Designing a small binder against bacterial DinB

The site considered here, on the bacterial damage-inducible protein DinB, poses a problem of mixed chemistry. Acidic and basic side chains share its helices and loops with leucines and aromatic rings. A binder must cover the greasy parts without stranding charges away from water. Every structure and binding outcome here is computed, and none comes from experiment.

The target sequence: MTLPDLLDAWRTNNAVNLRLLGLCPDVAFELKPGKGKTIRSNWVHIVGVRRSHLEESFRREAAAIPKLDWKMASREEIRSALEVSCELSCLLFEKLDAKPTRWTAAKFFGYSVAHEAHHRSQIKVALRLGGAELSDEEMFSLWNWPKL

The starting binder, 89 residues long: GPKAFFEKEGKKVVQRAKDFLGDTEVEDIAENFAVHYKRQLVEDSPDYNEDEYLQAPQDEEEFKKYYAEFLPILQEAEESGELEKLLNL

The predicted pose of the binder on its target:
């Protein structure tokens, strides 16, 4: 997998985040998938994990990611933080591609996408349990990666 | 304190730094120790919150304080060969 193809897929993964965020009604942000994190806290956690990895090599750049309050972050604050952290994460993928460690760029990419897909699934379950389940059309839109 | 943290968690932190920094200078490793030490203090607090933990190392003055404490510890460990032994390859 070439670096440009990896980065395109990473940005597409973030477009899925942004689309799902737009499909979460404001009133749903407090919903939980049972005992787990609220929808809001799942979004904050996605951004926080991106920040924590960036701080290993790009501490000053990571400071540009908006700090999110896990109890009160708004949709727009979350959207902005997802966009900033997505682009900054490209720095880490570029570094691992140029100088691989035990974390190759491909391995870190797969790990990062799987982690975020896990939290998107928690959000989707919270929406369903809270009476705001995505329609079939909305659900399909998250999987149409060639168009995202 | 910083010395105790180095002795207890040092292998984990050095390995993580190598994984994300690659071959790197002691100064960059010391930055990683300052970050992870603050995360440990937050995790050990009675009001621990994971998402606060993930954002803990953003106070620049606190970072500089811990960096100044870890740098000489890591410089001594590098000179003595202890740093290489921590990686135990």
């Amino acid at each position: 997998m070439t670096l440009p193809d990896l980065l395109d897929a990473w940005r597409t993964n973030n477009a899925v985040n942004l689309r799902l965020l737009g499909l979460c009604p404001d009133v749903a942000f407090e919903l939980k998938p049972g005992k787990g994190k609220t929808i809001r806290s799942n979004w904050v956690h996605i951004v926080g994990v991106r920040r924590s990895h960036l701080e290993e090599s790009f501490r000053r750049e990571a400071a540009a990611i908006p700090k999110l309050d896990w109890k009160m972050a708004s949709r727009e604050e979350i959207r902005s933080a997802l966009e900033v952290s997505c682009e900054l994460s490209c720095l880490l993928f570029e570094k691992l591609d140029a100088k691989p460690t035990r974390w190759t760029a491909a391995k870190f990419f797969g790990y990062s996408v799987a982690h975020e897909a896990h939290h998107r699934s928690q959000i989707k379950v919270a929406l369903r349990l809270g009476g705001a389940e995505l329609s079939d059309e909305e659900m399909f839109s998250l999987w149409n990666w060639p168009k995202l | 304190g910083p010395k105790a943290f180095f002795e207890k968690e040092g292998k984990k932190v050095v390995q993580r730094a190598k994984d994300f920094l690659g071959d790197t200078e002691v100064e960059d490793i010391a930055e990683n120790f300052a970050v992870h030490y603050k995360r440990q203090l937050v995790e050990d607090s009675p009001d621990y919150n994971e998402d606060e933990y993930l954002q803990a190392p953003q106070d620049e003055e606190e970072f500089k304080k811990y960096y100044a404490e870890f740098l000489p510890i890591l410089q001594e460990a590098e000179e003595s060969g202890e740093l290489e032994k921590l990686l135990n390859l």

All mutations are in the binder. Each mutant is built on, and compared with, the best design so far, the incumbent.

1. We begin with N32E and E50W together. N32 hydrogen-bonds to the backbone of target E56, and E50 forms a salt bridge with target K37. If both are applied, predicted binding falls sharply, and no reliable complex emerges. One mutation brings an acid toward an acid and the other removes a charge pair, so either could be responsible.

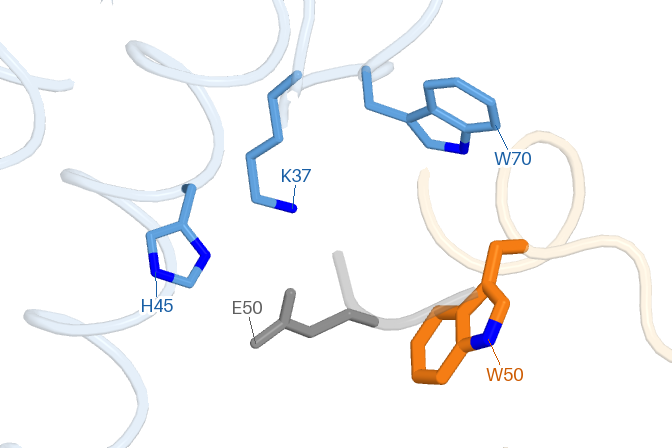
E50W overlaid on the incumbent's pose near target K37, H45 and W70, with the old side chain gray, the new one orange and target residues blue. These views use one predicted model apiece and draw its polar contacts as dashes; the description keeps to bonds found in a majority of the models.

2. F63L changes a ring in helix 4 that rests against target R59. Predicted binding is essentially preserved. Leucine only grazes the arginine, so the aromatic contact seems dispensable. The incumbent stays.

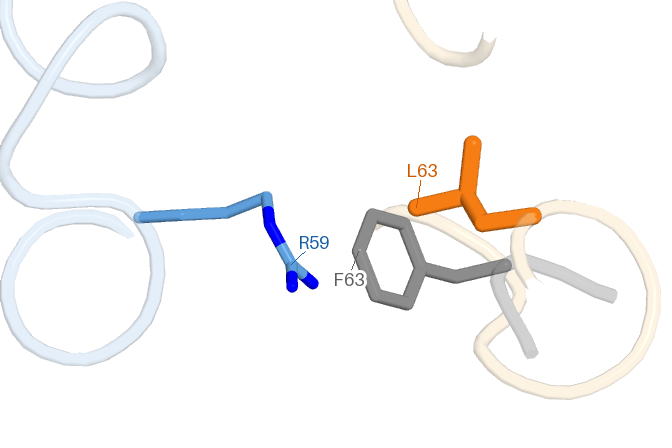
F63L beside target R59.

3. P57K replaces a helix 3 proline with no lasting target contact. This mutant is predicted to be a far weaker binder, with no dependable placement. Contacts do not explain it; perhaps proline's rigidity shapes this stretch of backbone.

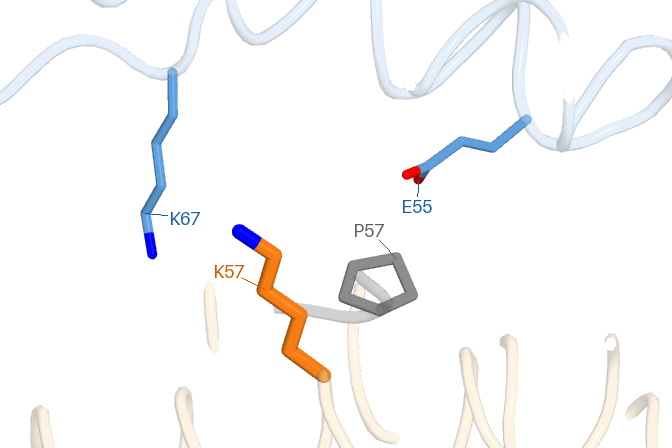
P57K overlaid on the incumbent's pose near target E55 and K67.

4. K18Y alters a helix 1 lysine that just brushes target T101. With this mutation, binding would probably be much the same. The tyrosine leans on target R102, but binder Q15 loses that contact, and binder D19 and F20 each lose one too. Gains and losses may cancel.

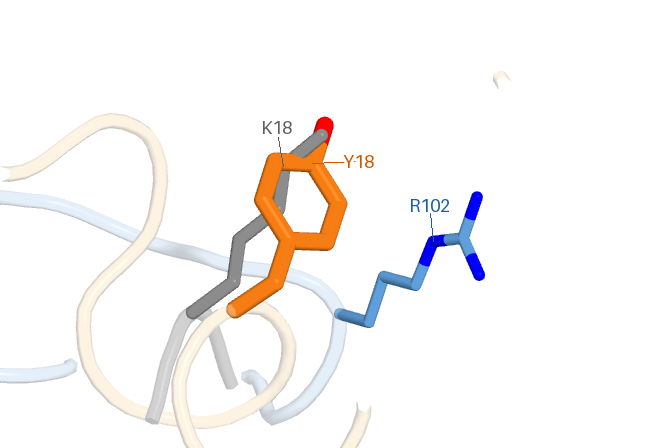
K18Y beside target R102.

5. A17M lengthens a helix 1 residue that has no regular partner on the target. It yields a binder predicted to grip more firmly, and becomes the incumbent. Methionine itself hardly reaches target E56, but binder F20 now meets target H53, and binder L21 shifts from target S57 to K95 and L96. The benefit is probably indirect, through better seating of these neighbors.

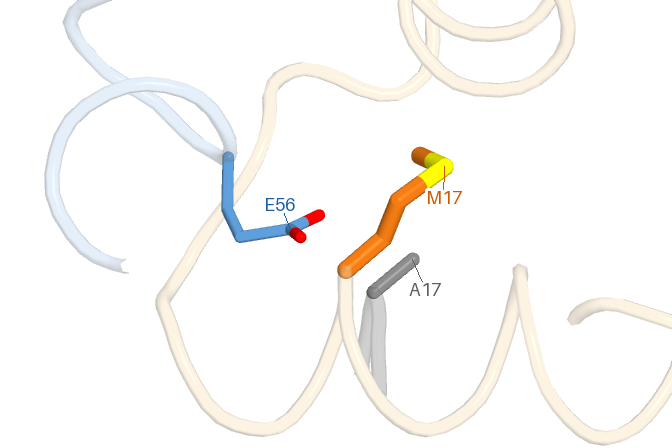
A17M near target E56.

6. E60Y replaces a helix 4 glutamate that, in this incumbent, only skims target R59. The modelled interaction is about as strong as before. Tyrosine finds no steady partner, while binder E31 and N32 engage R59, which may compensate. A17M alone carries forward.

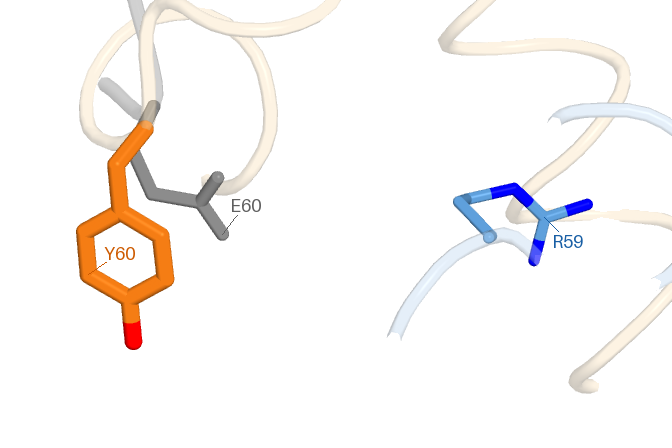
E60Y near target R59.

7. M17Y revisits the methionine at the fringe of target E56. If it is applied, predicted binding goes down. Tyrosine is just as marginal a contact, and despite gains at binder F20 and L21, binder Q15, R16 and D19 lose packing against target R102, E56 and W103 respectively. A flexible chain may fill this space better than either a small methyl or a rigid ring.

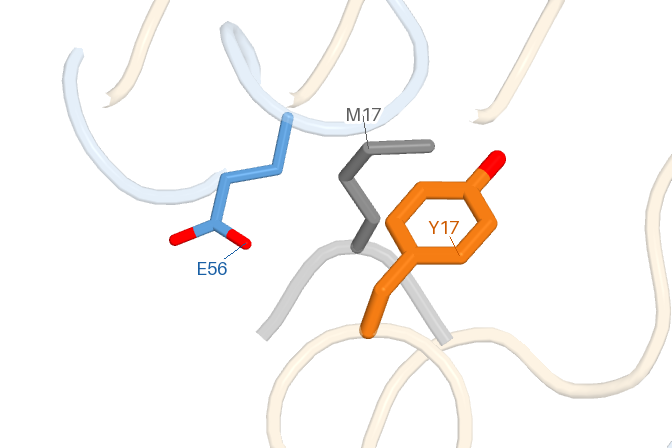
M17Y near target E56.

8. L21G removes a loop side chain that lies against target K95, L96, K99 and T101, while its backbone hydrogen-bonds to K95. Predicted binding is improved, and this becomes the incumbent. Glycine keeps only the backbone bond, and binder V35 gains contact with target R59. Glycine may let the chain turn more easily after helix 1, outweighing the lost packing.

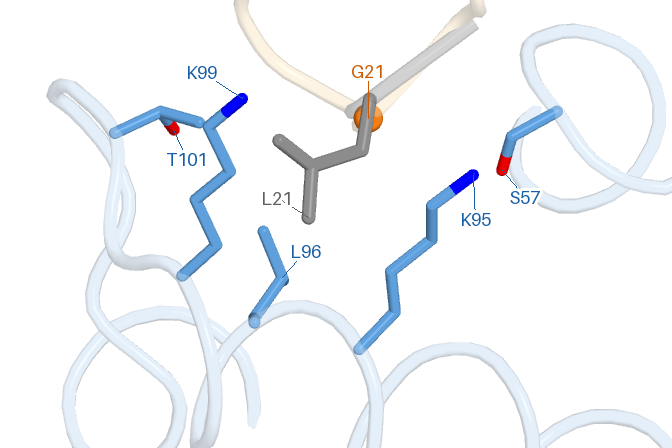
L21G with target S57, K95, L96, K99 and T101.

9. D19Y comes with E60A. D19 pairs with target R102, touches W103 and makes a backbone hydrogen bond to T101; E60 currently pairs with target R59. The double mutant is predicted to be a far weaker binder. Y19 still bonds to T101 and R102, but both salt bridges vanish and A60 has no steady contact. The earlier tolerance of E60Y casts suspicion on D19Y, without isolating it.

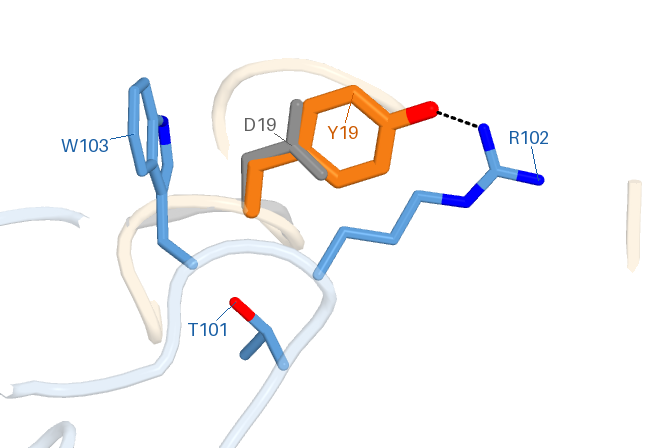
D19Y with target T101, R102 and W103.

10. Y53R changes a helix 3 tyrosine that makes no consistent target contact. Were it made, binding would probably be compromised. The arginine forms a salt bridge with target E56, but the binder sits differently. Binder R16 and R39 already pair with that acid in the starting design, so another arginine may compete with them.

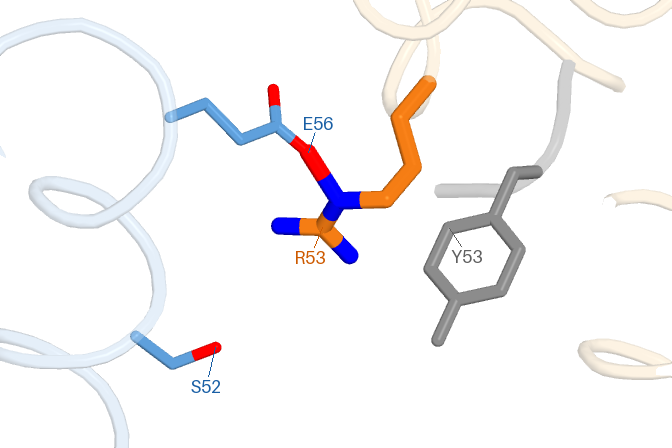
Y53R near target S52 and E56, with the incumbent overlaid on the mutant's pose.

11. Q15W enlarges a helix 1 residue that lies along target R102. It yields a binder predicted to grip far less firmly, with no credible docked arrangement. Tryptophan can stack on arginine, but here its bulk may crowd the edge of the interface.

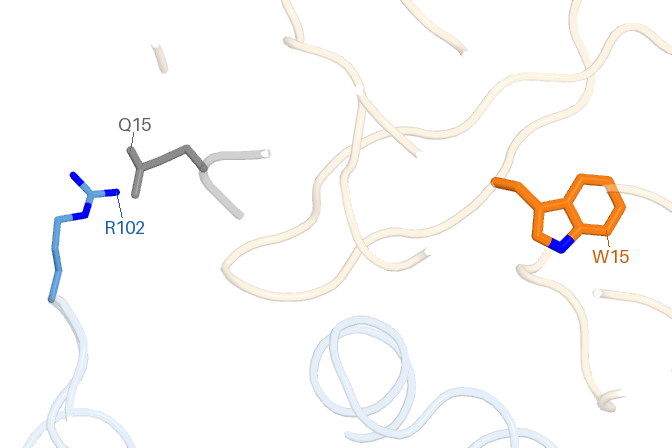
Q15W overlaid on the incumbent's pose beside target R102.

12. Q15W is now paired with Q55D. Q15 contacts target R102, and Q55 hydrogen-bonds to the backbone of target L68. The predicted interaction is greatly weakened, again without a trustworthy complex. Since Q15W does this alone, we learn only that Q55D does not rescue it.

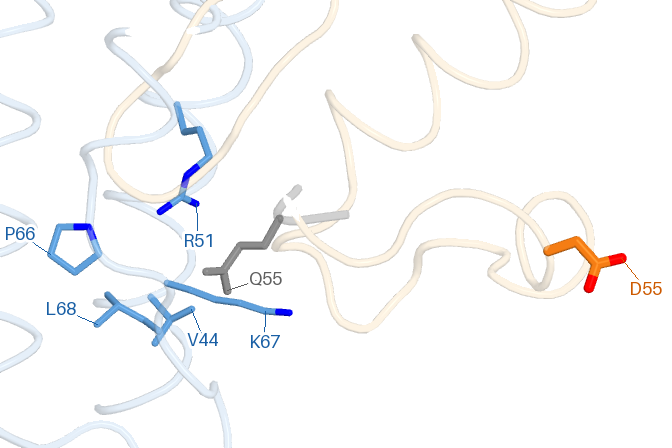
Q55D overlaid on the incumbent's pose near target V44, R51, P66, K67 and L68.

13. K38M removes a charge from helix 2, at a position without steady target contact. If it is applied, predicted binding goes down. Methionine also stays clear of the target, yet the binder docks differently, for reasons the contacts do not reveal.

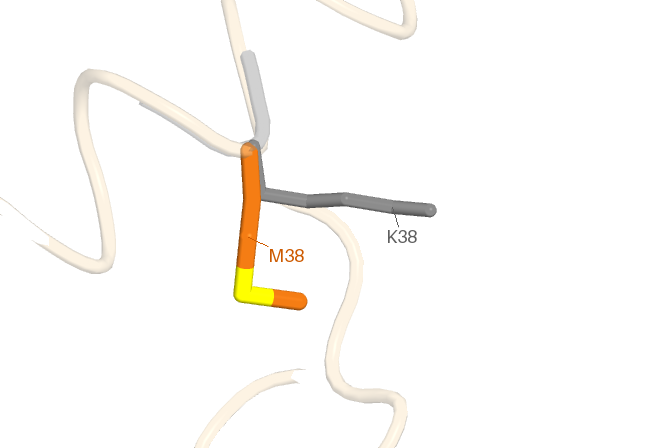
K38M, with the incumbent overlaid on the mutant's pose.

14. E52A trims a helix 3 glutamate that lightly brushes target W70. Predicted binding is severely impaired. Alanine loses that touch and the binder repositions. So faint a contact hardly explains the loss; the glutamate may help organize the binder itself.

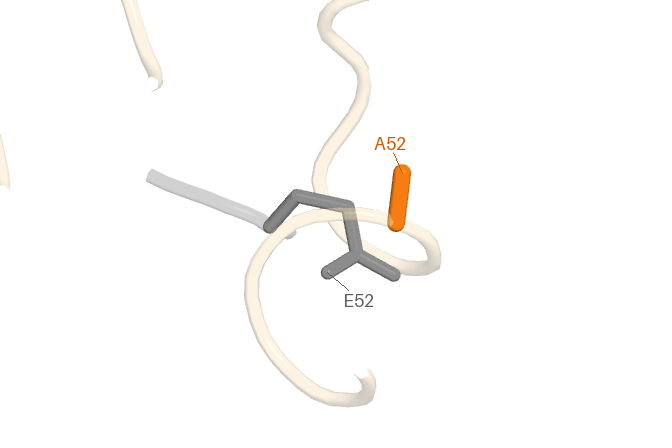
E52A, with the incumbent overlaid on the mutant's pose.

15. E25D shortens a loop acid that has no persistent target partner. The mutant is predicted to be about equally effective, and is not kept. Aspartate likewise makes no lasting contact, and retaining the charge probably leaves little disturbed.

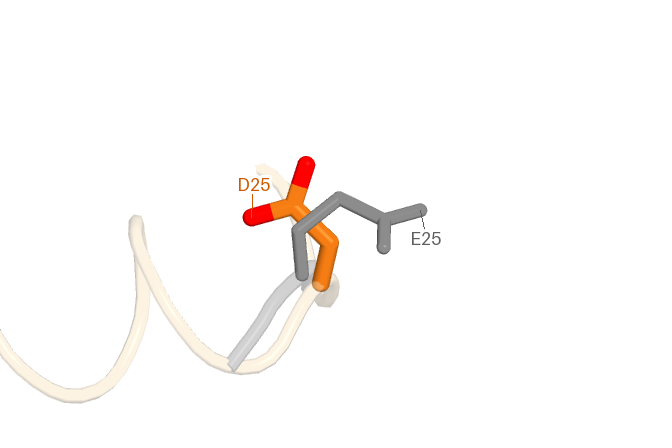
E25D in its binder loop.

16. K38M returns alongside K64Q in helix 4; neither lysine has a steady target contact. With both made, binding would probably be improved, and the pair joins the incumbent. M38 remains off the interface, Q64 grazes target R59, and binder Q58 gains a hydrogen bond to target R51. Removing positive charge near R59 may ease repulsion. K38M alone is unfavorable, so K64Q matters here, but whether it would suffice alone is untested.

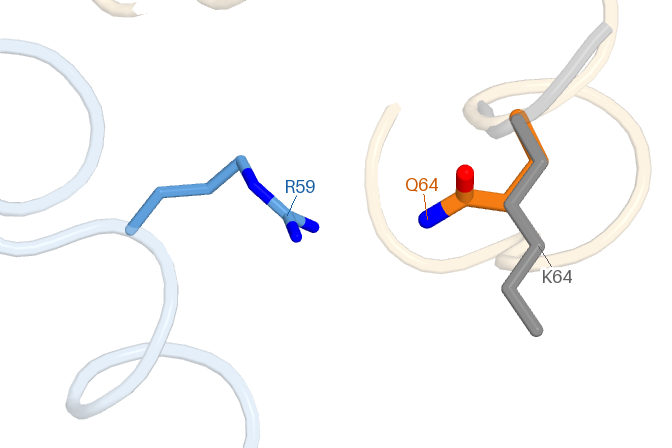
K64Q near target R59.

17. R16K alters a helix 1 arginine that hydrogen-bonds to target H53 and forms a salt bridge with E56. It yields a binder predicted to grip about as firmly. Lysine still lies against E56 but loses both polar interactions, while binder N32 gains a hydrogen bond to E56, perhaps compensating. The incumbent keeps its arginine.

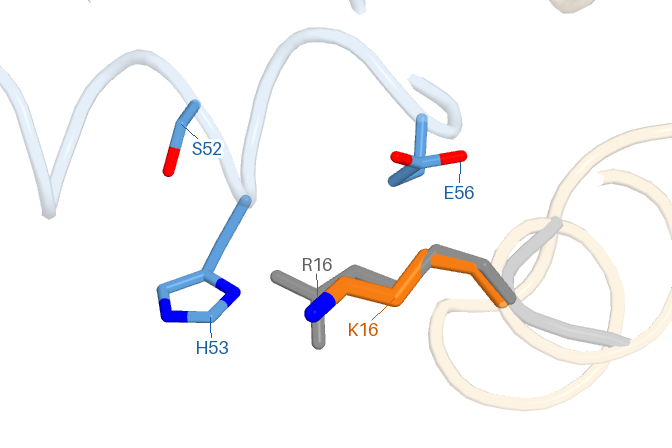
R16K with target S52, H53 and E56.

18. D23E lengthens a loop acid paired with target K95. The modelled interaction is preserved, and the incumbent stands. Glutamate makes the same salt bridge, suggesting that the flexible lysine accommodates either length.

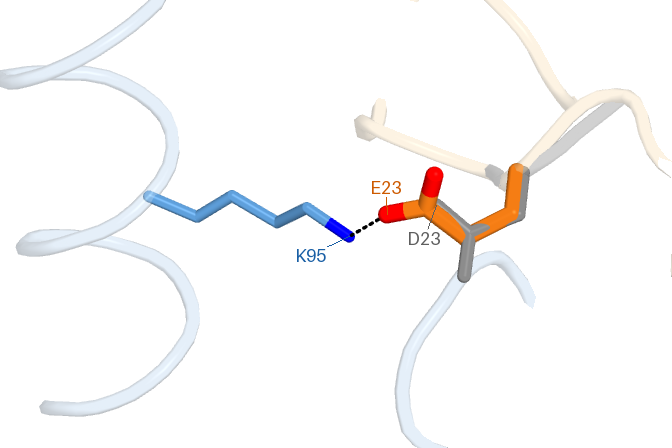
D23E beside target K95.

19. D51M replaces a helix 3 aspartate that pairs with target K37, hydrogen-bonds to S41 and touches V44 and W70. If it is applied, predicted binding stays roughly flat, and D51 is retained. Methionine gives up the polar bonds but nestles against target V44, H45 and W70. Nonpolar packing apparently makes up the difference.

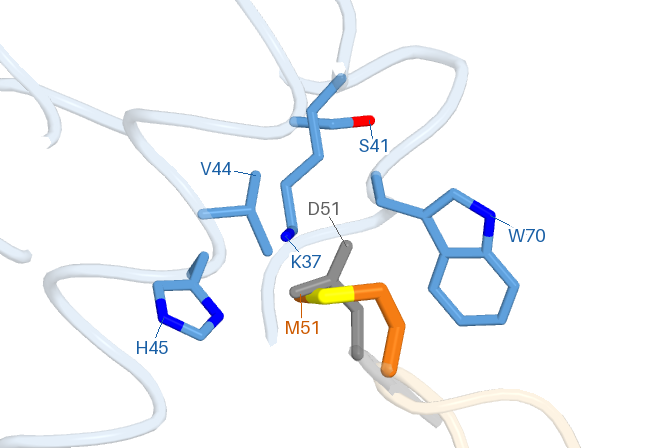
D51M with target K37, S41, V44, H45 and W70.

The best design overall is mutant 16, carrying A17M, L21G, K38M and K64Q. It is predicted to bind far better than the starting design, with a confidently modelled interface.

Its sequence: GPKAFFEKEGKKVVQRMKDFGGDTEVEDIAENFAVHYMRQLVEDSPDYNEDEYLQAPQDEEEFQKYYAEFLPILQEAEESGELEKLLNL

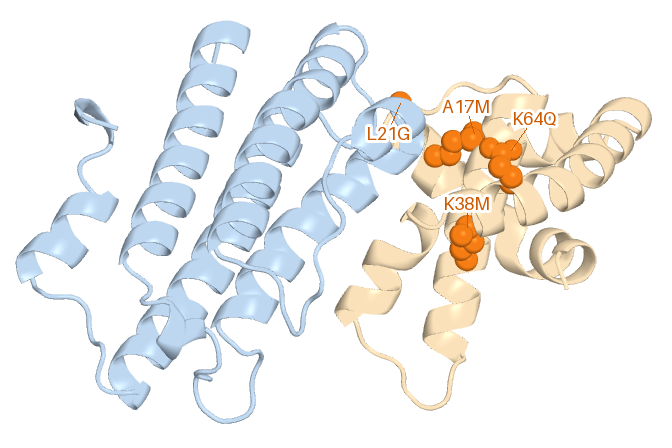
The final complex, with the target pale blue, the binder pale orange and side chains that differ from the start as orange spheres.

What, then, does this target want? The predictions favor an aromatic anchor ringed by complementary charges. Binder F20 lies against target H53, E56, L92, W103 and F108, although it is never itself mutated. Binder R16, H36 and R39 address target E56, with R39 also reaching E55. Binder acids meet the target's bases: D19 with R102, D23 with K95, E31 and E60 with R59, and E50 and D51 with K37. Binder Q55 and Q58 add hydrogen bonds to the target loop from I65 to L68.

Around that anchor, the predictions favor methionine at binder position 17 and glycine at 21, plus M38 and Q64 as a pair. They allow either acid at 23 and 25, lysine at 16, methionine at 51 and leucine at 63. They disfavor large rings at 15 and 17, arginine at 53, and the combinations N32E with E50W and D19Y with E60A. They also favor keeping binder P57 and E52, a reminder that a residue with little target contact is not necessarily free to change.